Side-chain swaps in a minibinder against an Acinetobacter phosphodiesterase

An arginine reaches out from a helix of the target, glycerophosphodiester phosphodiesterase from Acinetobacter, and meets a 75-residue minibinder through both a salt bridge and hydrogen bonds. Much of the remaining site consists of strands and their hydrophobic side chains.

Target sequence: MFSGRLQLIQLYDEQSARPADYVAKQISTTYGDMATAQGLKEVASYANGVGPWKVYVFKDASMTETTSFVKDAHQVGLKVHPYTFRPENNFLAESLKCSSKADERCESGSIKEIQLYFKAGVDGVFTDDPAIGRKAVQSYLNTTAP

Starting binder sequence: MLSKEELEIFKKMVKELAELLGKEPEIYPHEITMITPEIDFVVFWVEWTSPDGKERRLLPVAFSPKTGTLYLLLH

Folding the sequences together gives this model.
């Protein structure tokens, strides 16, 4: 038995999708249902955090206005770690791309994206590029020093 | 990248999980890292077979070598 060092993170896929075991059990609950304030309270009964697809955090791709997801998760004691941050232009909002070349890495855009998510209150991020991720976190901490 | 010592800690925790699950899991590297302000967590894929033997799952697992914390990422 684990000595209390096991933590659970509930991942959230697209809002209309259902967790795999719910599909198998023919339970109609979706990730969107689980993302409501009440849904998050129920997740908090068994998990220590949530890992949402990153689109749950902001209302749209401009990343100027947050949804209530992070606030509601924190209200019930859940940490928030969105996924997946990838540095290639194809994965960045149009305003953050370095170029139209989909497969090229855009370090500056990826750093800014991750900083915006931390500014929105997330507790961490899942990234394909840990070096860029660490740079983004350090840059964020440097700008938010109390 | 885990040091040799950190990797041995991780392997021990996976063996404890295997004892709970009733079968030693297969472990695969993951391309993803979970980054927090304090530390990074290395993510692995763990292939797990249900107790009744009817389901096989790839479960992502995040590990903190600094704290010895293992996160099961529920999908």
């Amino acid at each position: 038995m684990f000595s209390g060092r096991l933590q659970l993170i509930q991942l959230y896929d697209e809002q209309s999708a259902r967790p795999a075991d719910y599909v198998a059990k023919q339970i109609s609950t979706t990730y969107g249902d689980m993302a409501t304030a009440q849904g998050l309270k129920e997740v908090a009964s068994y998990a220590n955090g949530v890992g949402p697809w990153k689109v749950y955090v902001f209302k749209d791709a401009s990343m100027t206005e947050t949804t209530s997801f992070v606030k509601d998760a924190h209200q019930v004691g859940l940490k928030v770690h969105p996924y997946t941050f990838r540095p290639e232009n194809n994965f960045l909002a149009e305003s953050l791309k370095c170029s139209s070349k989909a497969d090229e890495r855009c370090e500056s855009g990826s750093i800014k994206e991750i900083q915006l998510y931390f500014k929105a209150g997330v507790d961490g991020v899942f990234t394909d590029d840990p070096a860029i991720g660490r740079k983004a976190v350090q840059s964020y901490l440097n700008t938010t020093a109390p | 990248m885990l040091s040799k010592e950190e990797l041995e800690i991780f392997k021990k925790m996976v063996k404890e999980l295997a004892e709970l699950l009733g079968k030693e899991p297969e472990i695969y590297p993951h391309e993803i890292t979970m980054i927090t302000p304090e530390i990074d967590f290395v993510v692995f894929w763990v292939e797990w077979t249900s107790p009744d033997g009817k389901e096989r799952r790839l479960l992502p697992v995040a590990f903190s070598p600094k704290t010895g914390t293992l996160y099961l990422l529920l999908h």

All structures and binding outcomes here come from computation, not measurement.

The arginine is target R134. In the starting complex, binder strand 2 pairs with target V125 and T127, binder strand 7 runs along target R5 to L11, and binder helix 1 touches target F2. Each trial makes one swap in the working design, meaning the best design so far, and is compared with it.

Trial 1. The predicted outcome of R56K is no real change in binding. Position 56 lies on binder strand 5, where neither arginine nor lysine keeps up a contact with the target. Exchanging one positive side chain for another probably gives the interface little to respond to. The starting sequence remains the working design.

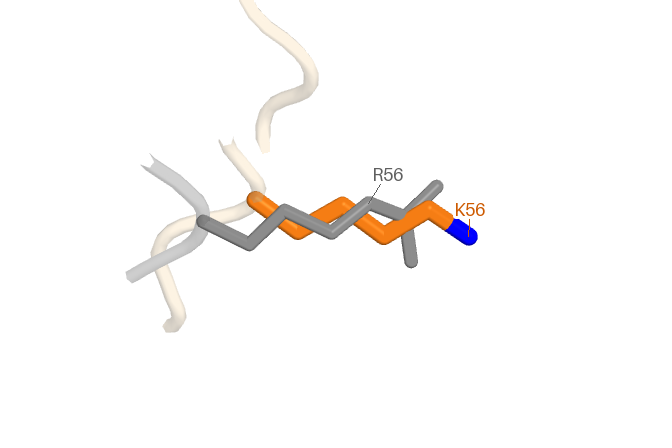
R56K, with the old side chain in gray and the new in orange; target residues, blue in close-ups, are too distant to appear here. Each close-up shows one of several predicted models, with close polar atoms joined by dashes; a bond that most other predictions lack is treated as absent in the text.

Trial 2. In the T33H variant, the binder's predicted hold on the target is stronger. Like threonine, histidine on strand 2 makes a backbone hydrogen bond with target T127 and rests against P130, so its own contacts do not explain the gain. Elsewhere, binder M13 picks up target F2 and G4, and binder E16 bonds to the backbone of target S3, while binder L20 leaves F2. T33H joins the working design.

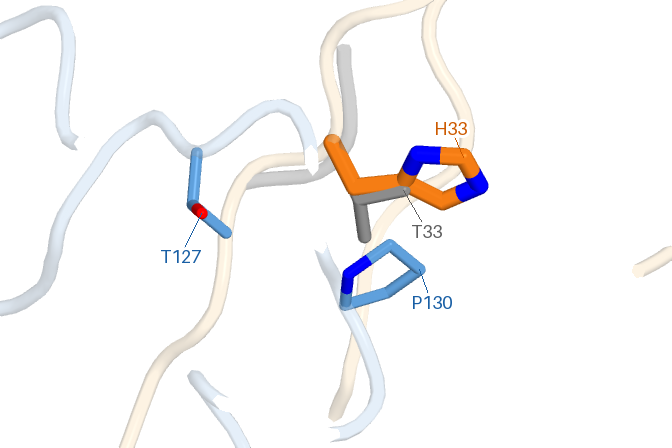
T33H beside target T127 and P130.

Trial 3. Judged against the working design, the I32L variant's modelled hold is neither firmer nor looser. Isoleucine on strand 2 touches target T84, F126 and D128, whereas leucine touches F126 and T127. Both cover the aromatic ring with a hydrophobic side chain of the same size, which may be all this position needs. I32 stays.

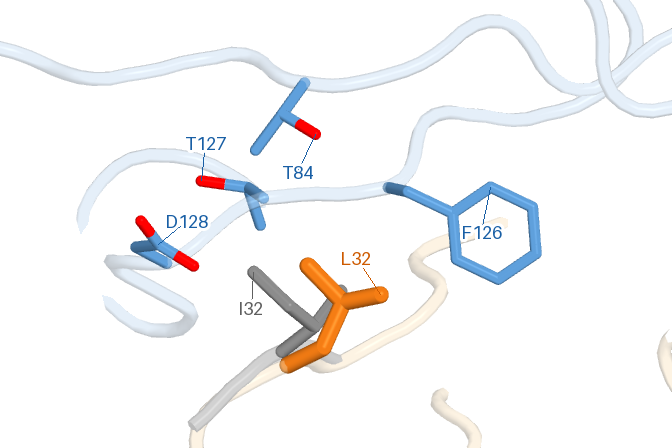
I32L with target T84, F126, T127 and D128.

Trial 4. After L73E, the binder is expected to bind more loosely. Leucine on strand 7 sits among target I9, L11 and F126. Glutamate keeps the last two but loses I9, and neighboring binder L72 parts from target L6. The likely cost is that a carboxylate must shed water in a hydrophobic patch that offers it no compensating charge. L73 is retained.

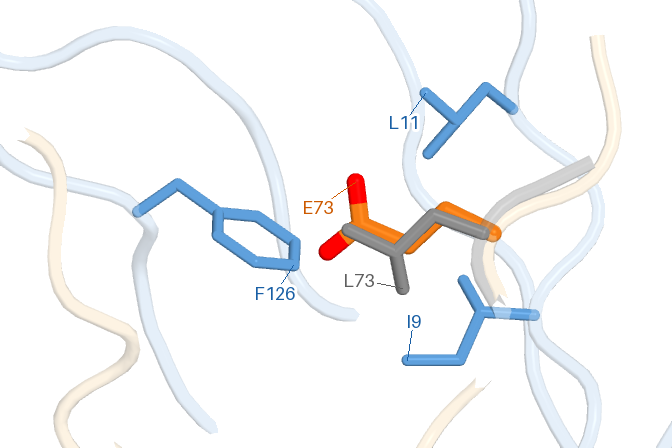
L73E with target I9, L11 and F126.

Trial 5. The I35V variant gives a predicted gain in affinity. Valine preserves the backbone bond from strand 2 to target V125 and the packing against P130, G133 and R134, giving up only T127. Binder L20 also regains target F2, while binder M13 loses target G4. One carbon shorter and still β-branched, valine may fit more comfortably against the target helix. The working design becomes T33H/I35V.

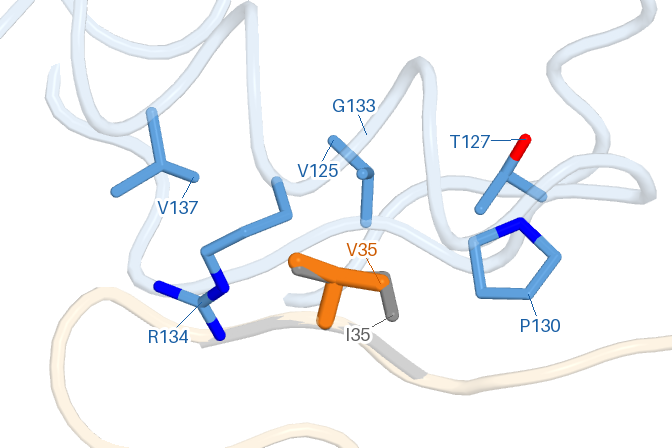
I35V among target V125, T127, P130, G133, R134 and V137.

Trial 6. Introducing M13S is predicted to lower binding. Methionine reaches from helix 1 to the ring of target F2, while serine only grazes target G4. Binder L17 and L20 lose F2 as well, suggesting that the long nonpolar side chain helps hold a whole cluster around this phenylalanine. The swap is dropped.

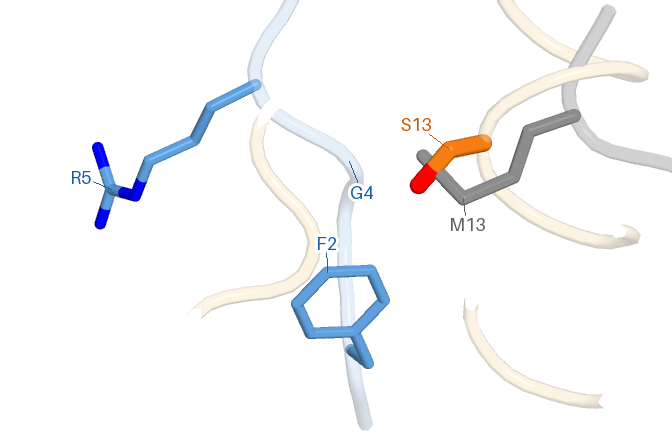
M13S near target F2, G4 and R5.

Trial 7. The computed outcome of L74Y is a loss of binding. Leucine on strand 7 nestles against target L8, Q10 and Y46. Tyrosine keeps the backbone bonds and adds a hydrogen bond to target D21, but of those three packing partners it retains only L8. The new polar contact apparently cannot repay the lost fit, and L74 stays.

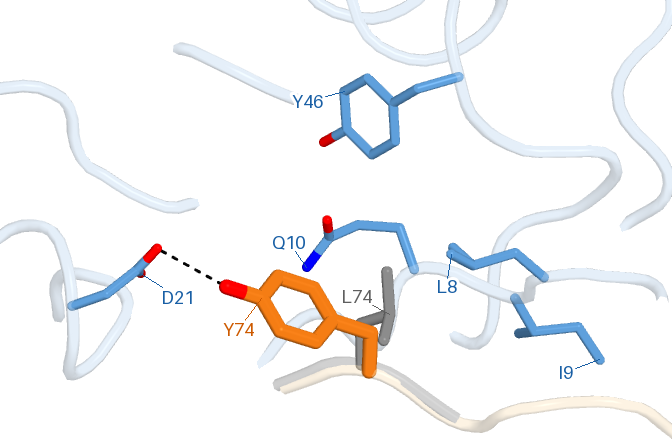
L74Y with target L8, I9, Q10, D21 and Y46.

Trial 8. In the L72Y variant, the binder's predicted hold is much weaker. Either residue on strand 7 touches target L6 and L8 and pairs with the backbone of Q7 and I9, so the local contacts do not account for the drop. Binder E16, however, loses its bonds to target S3, and binder L20 loses target F2. The larger ring may crowd the region where helix 1 meets the target. L72 is kept.

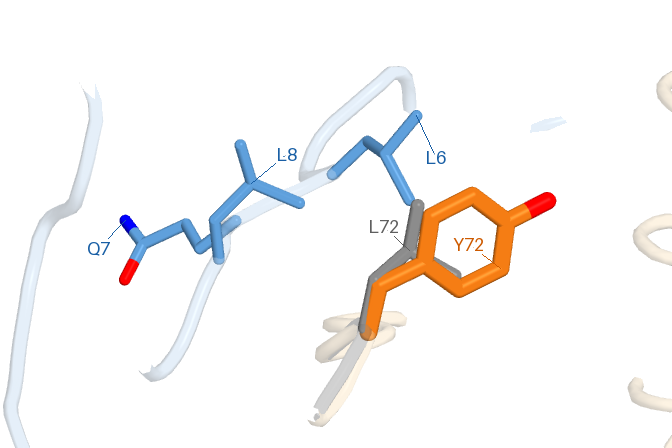
L72Y alongside target L6, Q7 and L8.

Trial 9. Compared with the working design, the I39E variant's computed hold is about the same. Isoleucine on strand 3 bonds to target R134 through its backbone, whereas glutamate makes only glancing contact with it. No salt bridge appears, a reminder that placing an acid near an arginine does not guarantee one. Binder E16 also loses its bonds to target S3, with no evident net cost. The swap is not carried forward.

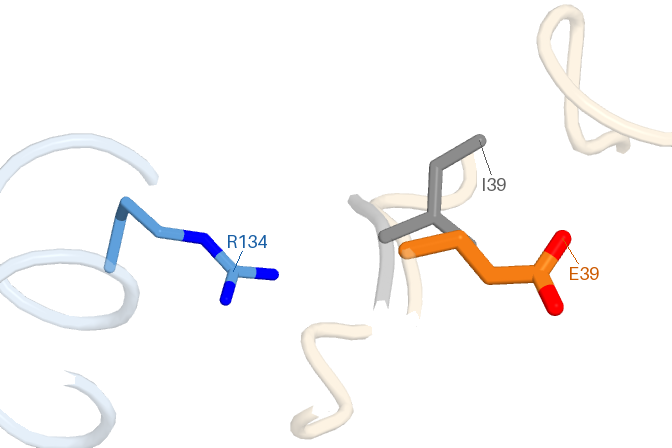
I39E near target R134.

Trial 10. After Y71F, the binder is predicted to bind less tightly. Removing the hydroxyl leaves this strand 7 ring against target Q7 and I9, so its direct contacts offer no explanation. Nearby, binder G68 and T69 lose contacts with target R5, and binder E16 loses a bond to target S3. An indirect role for the hydroxyl is possible, and Y71 stays.

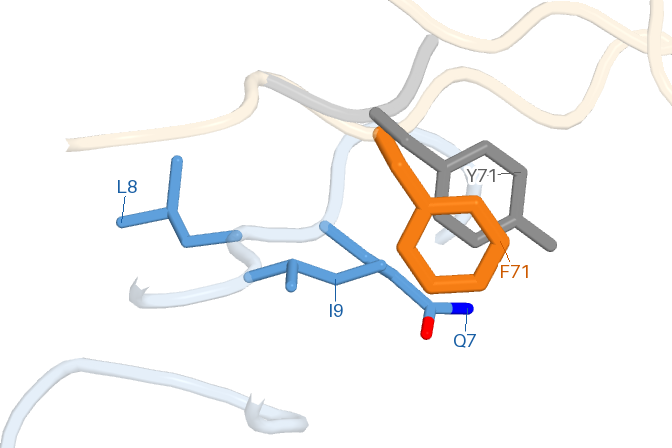
Y71F with target Q7, L8 and I9.

Trial 11. The L20A variant shows a loss in predicted affinity. Leucine on helix 1 leans on target F2, but alanine has no lasting contact with the target, and the backbone bond from binder G68 to target R5 also disappears. A methyl group is presumably too short to reach the ring. The working design keeps L20.

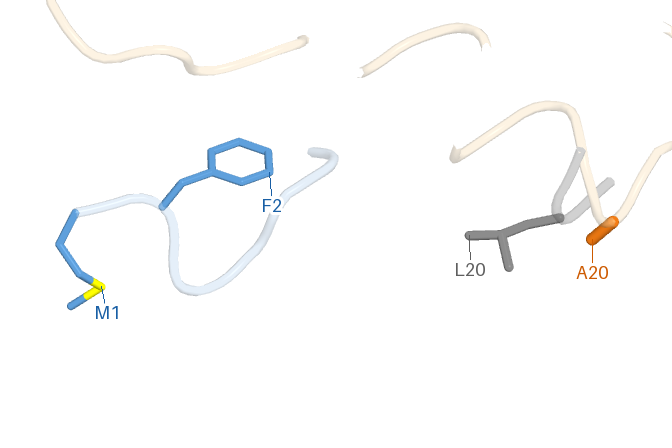
L20A near target M1 and F2.

Trial 12. Introducing P37I is expected to weaken binding. Proline, in the loop after strand 2, touches target F118 and makes a backbone bond to R134. Isoleucine keeps both and adds target Y140 and L141, yet binder E16 and L20 lose target S3 and F2, respectively. Proline's rigidity may shape the loop in a way that matters more than extra hydrophobic contact. P37 remains.

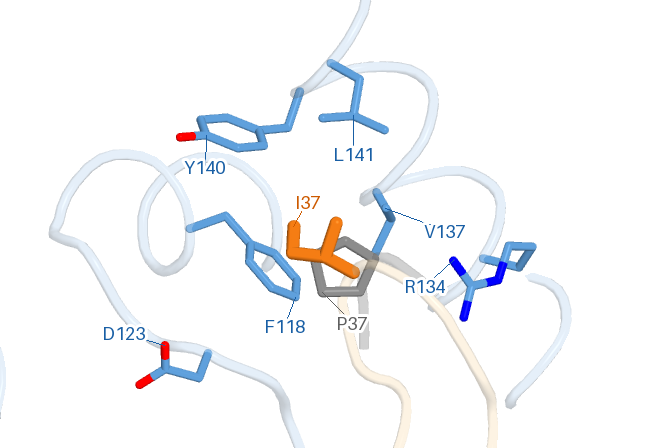
P37I among target F118, D123, R134, V137, Y140 and L141.

Trial 13. The predicted outcome of M34I is a gain in binding. Methionine on strand 2 touches target I9, H81 and F126, while isoleucine touches only H81 and F126. No new contact explains the gain. Isoleucine is less flexible and favors strand geometry, so it may steady the segment that pairs with the target. The working design becomes T33H/M34I/I35V.

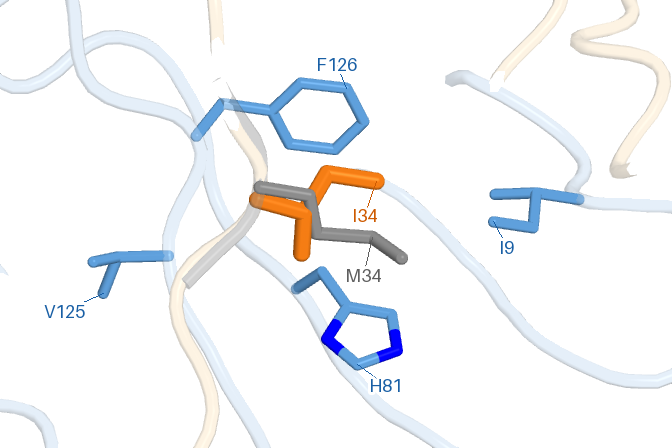
M34I with target I9, H81, V125 and F126.

Trial 14. With Y71F, now made in the design carrying I34, the binder's modelled hold is weaker. Both rings again lie against target Q7 and I9, and this time no contacts change elsewhere. The losses around target R5 in trial 10 are therefore unlikely to be the whole story. The predictions prefer the hydroxyl in both backgrounds, for a reason the contacts do not reveal, and Y71 is retained.

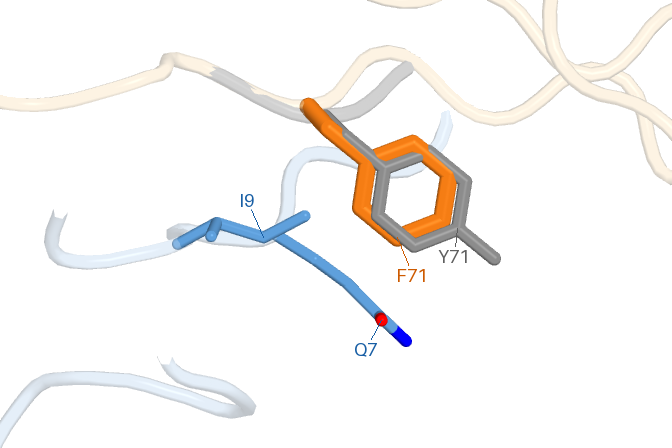
Y71F beside target Q7 and I9.

Trial 15. Judged against the working design, the D40L variant's predicted hold is far looser. Aspartate on strand 3 forms the salt bridge with target R134. Leucine cannot pair with that charge and merely brushes target P130. Although binder L72 regains target L6, the missing ion pair seems to dominate, and D40 stays.

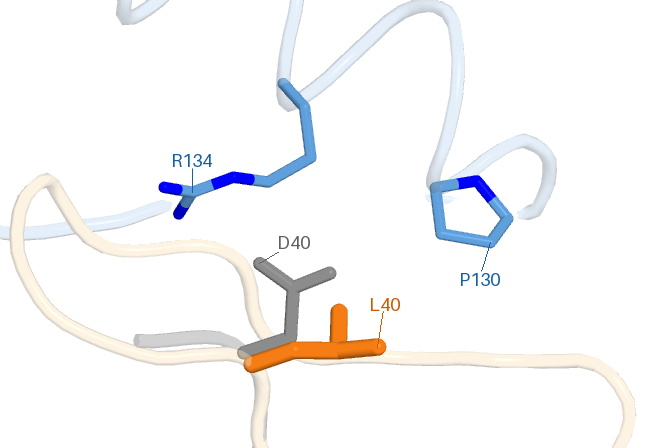
D40L with target P130 and R134.

Trial 16. After L70F, the binder is expected to bind much more loosely. Leucine on strand 7 touches target F2 and pairs with the backbone of R5 and Q7. Phenylalanine lies against target R5 and L6 instead and loses the R5 backbone bond. Binder M13 also leaves F2, and binder E16 leaves target S3. The ring probably takes up too much room where the strand pairing meets the F2 cluster. L70 is kept.

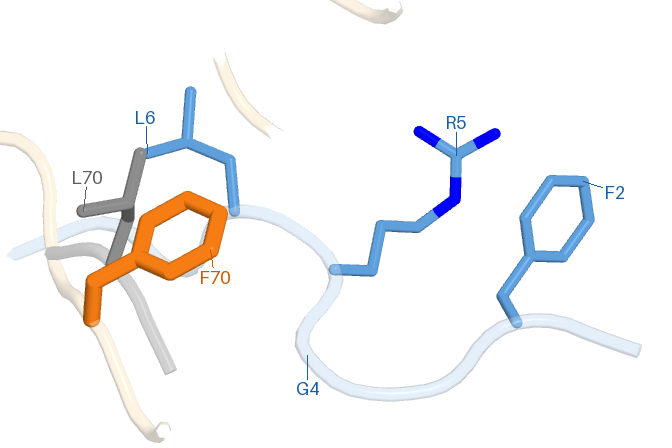
L70F with target F2, G4, R5 and L6.

Trial 17. The I39Q variant yields a predicted loss of affinity. In this background, both isoleucine and glutamine on strand 3 only skim target R134. Contacts shift elsewhere: binder L17 loses target L6 as binder L70 gains it, and binder E16 loses target S3. The S3 bonds also vanish with I39E at no clear cost, so the cause is uncertain. I39 stays.

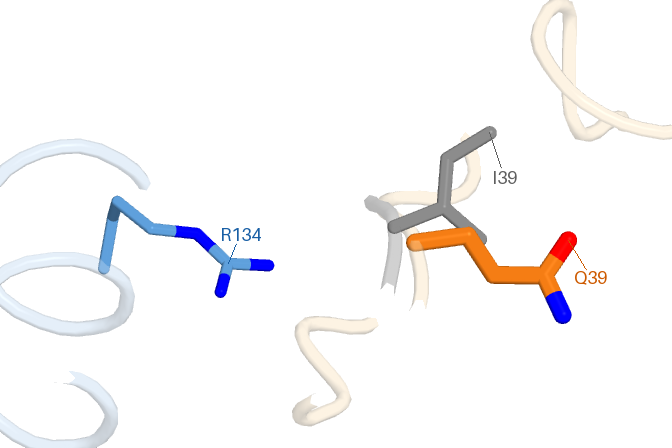
I39Q beside target R134.

The best design overall is T33H/M34I/I35V, whose three adjacent swaps on strand 2 give much better predicted binding than the starting binder and a confidently modelled interface.

Final binder sequence: MLSKEELEIFKKMVKELAELLGKEPEIYPHEIHIVTPEIDFVVFWVEWTSPDGKERRLLPVAFSPKTGTLYLLLH

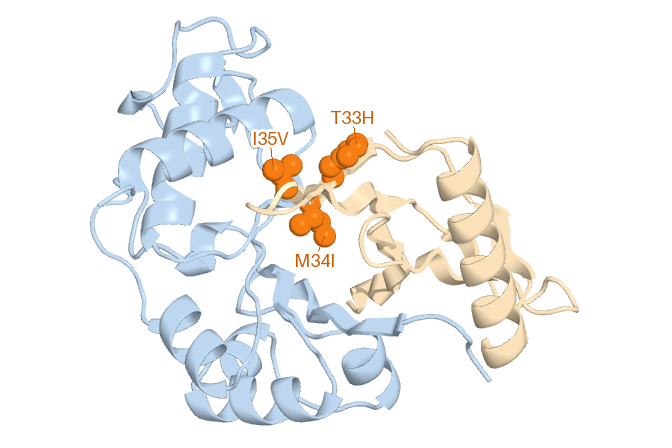
The final complex, with the target in pale blue, the binder in pale orange and the side chains that differ from the start as orange spheres.

Against this target, the predictions favor a binder that pairs backbone to backbone with two target strands and fits their side chains closely. Along target R5 to L11, they favor leucines at binder positions 70, 72, 73 and 74, and a tyrosine, hydroxyl included, at 71. Along target V125 to T127, they favor histidine at binder position 33 and compact β-branched residues after it, isoleucine at 34 and valine at 35. Either isoleucine or leucine serves at 32.

Beyond the paired strands, target R134 is best met by an aspartate at binder position 40, with proline at 37 in the nearby loop. Target F2 is best met by sizeable nonpolar side chains on helix 1, methionine at 13 and leucine at 20. Binder position 56 accepts lysine or arginine, and 39 tolerates glutamate, though glutamine fares worse than isoleucine.

The changes to avoid, by these predictions, are aromatic rings at binder positions 70, 72 and 74, a negative charge at 73, small residues facing target F2, and a hydrophobic replacement for the acid that pairs with target R134.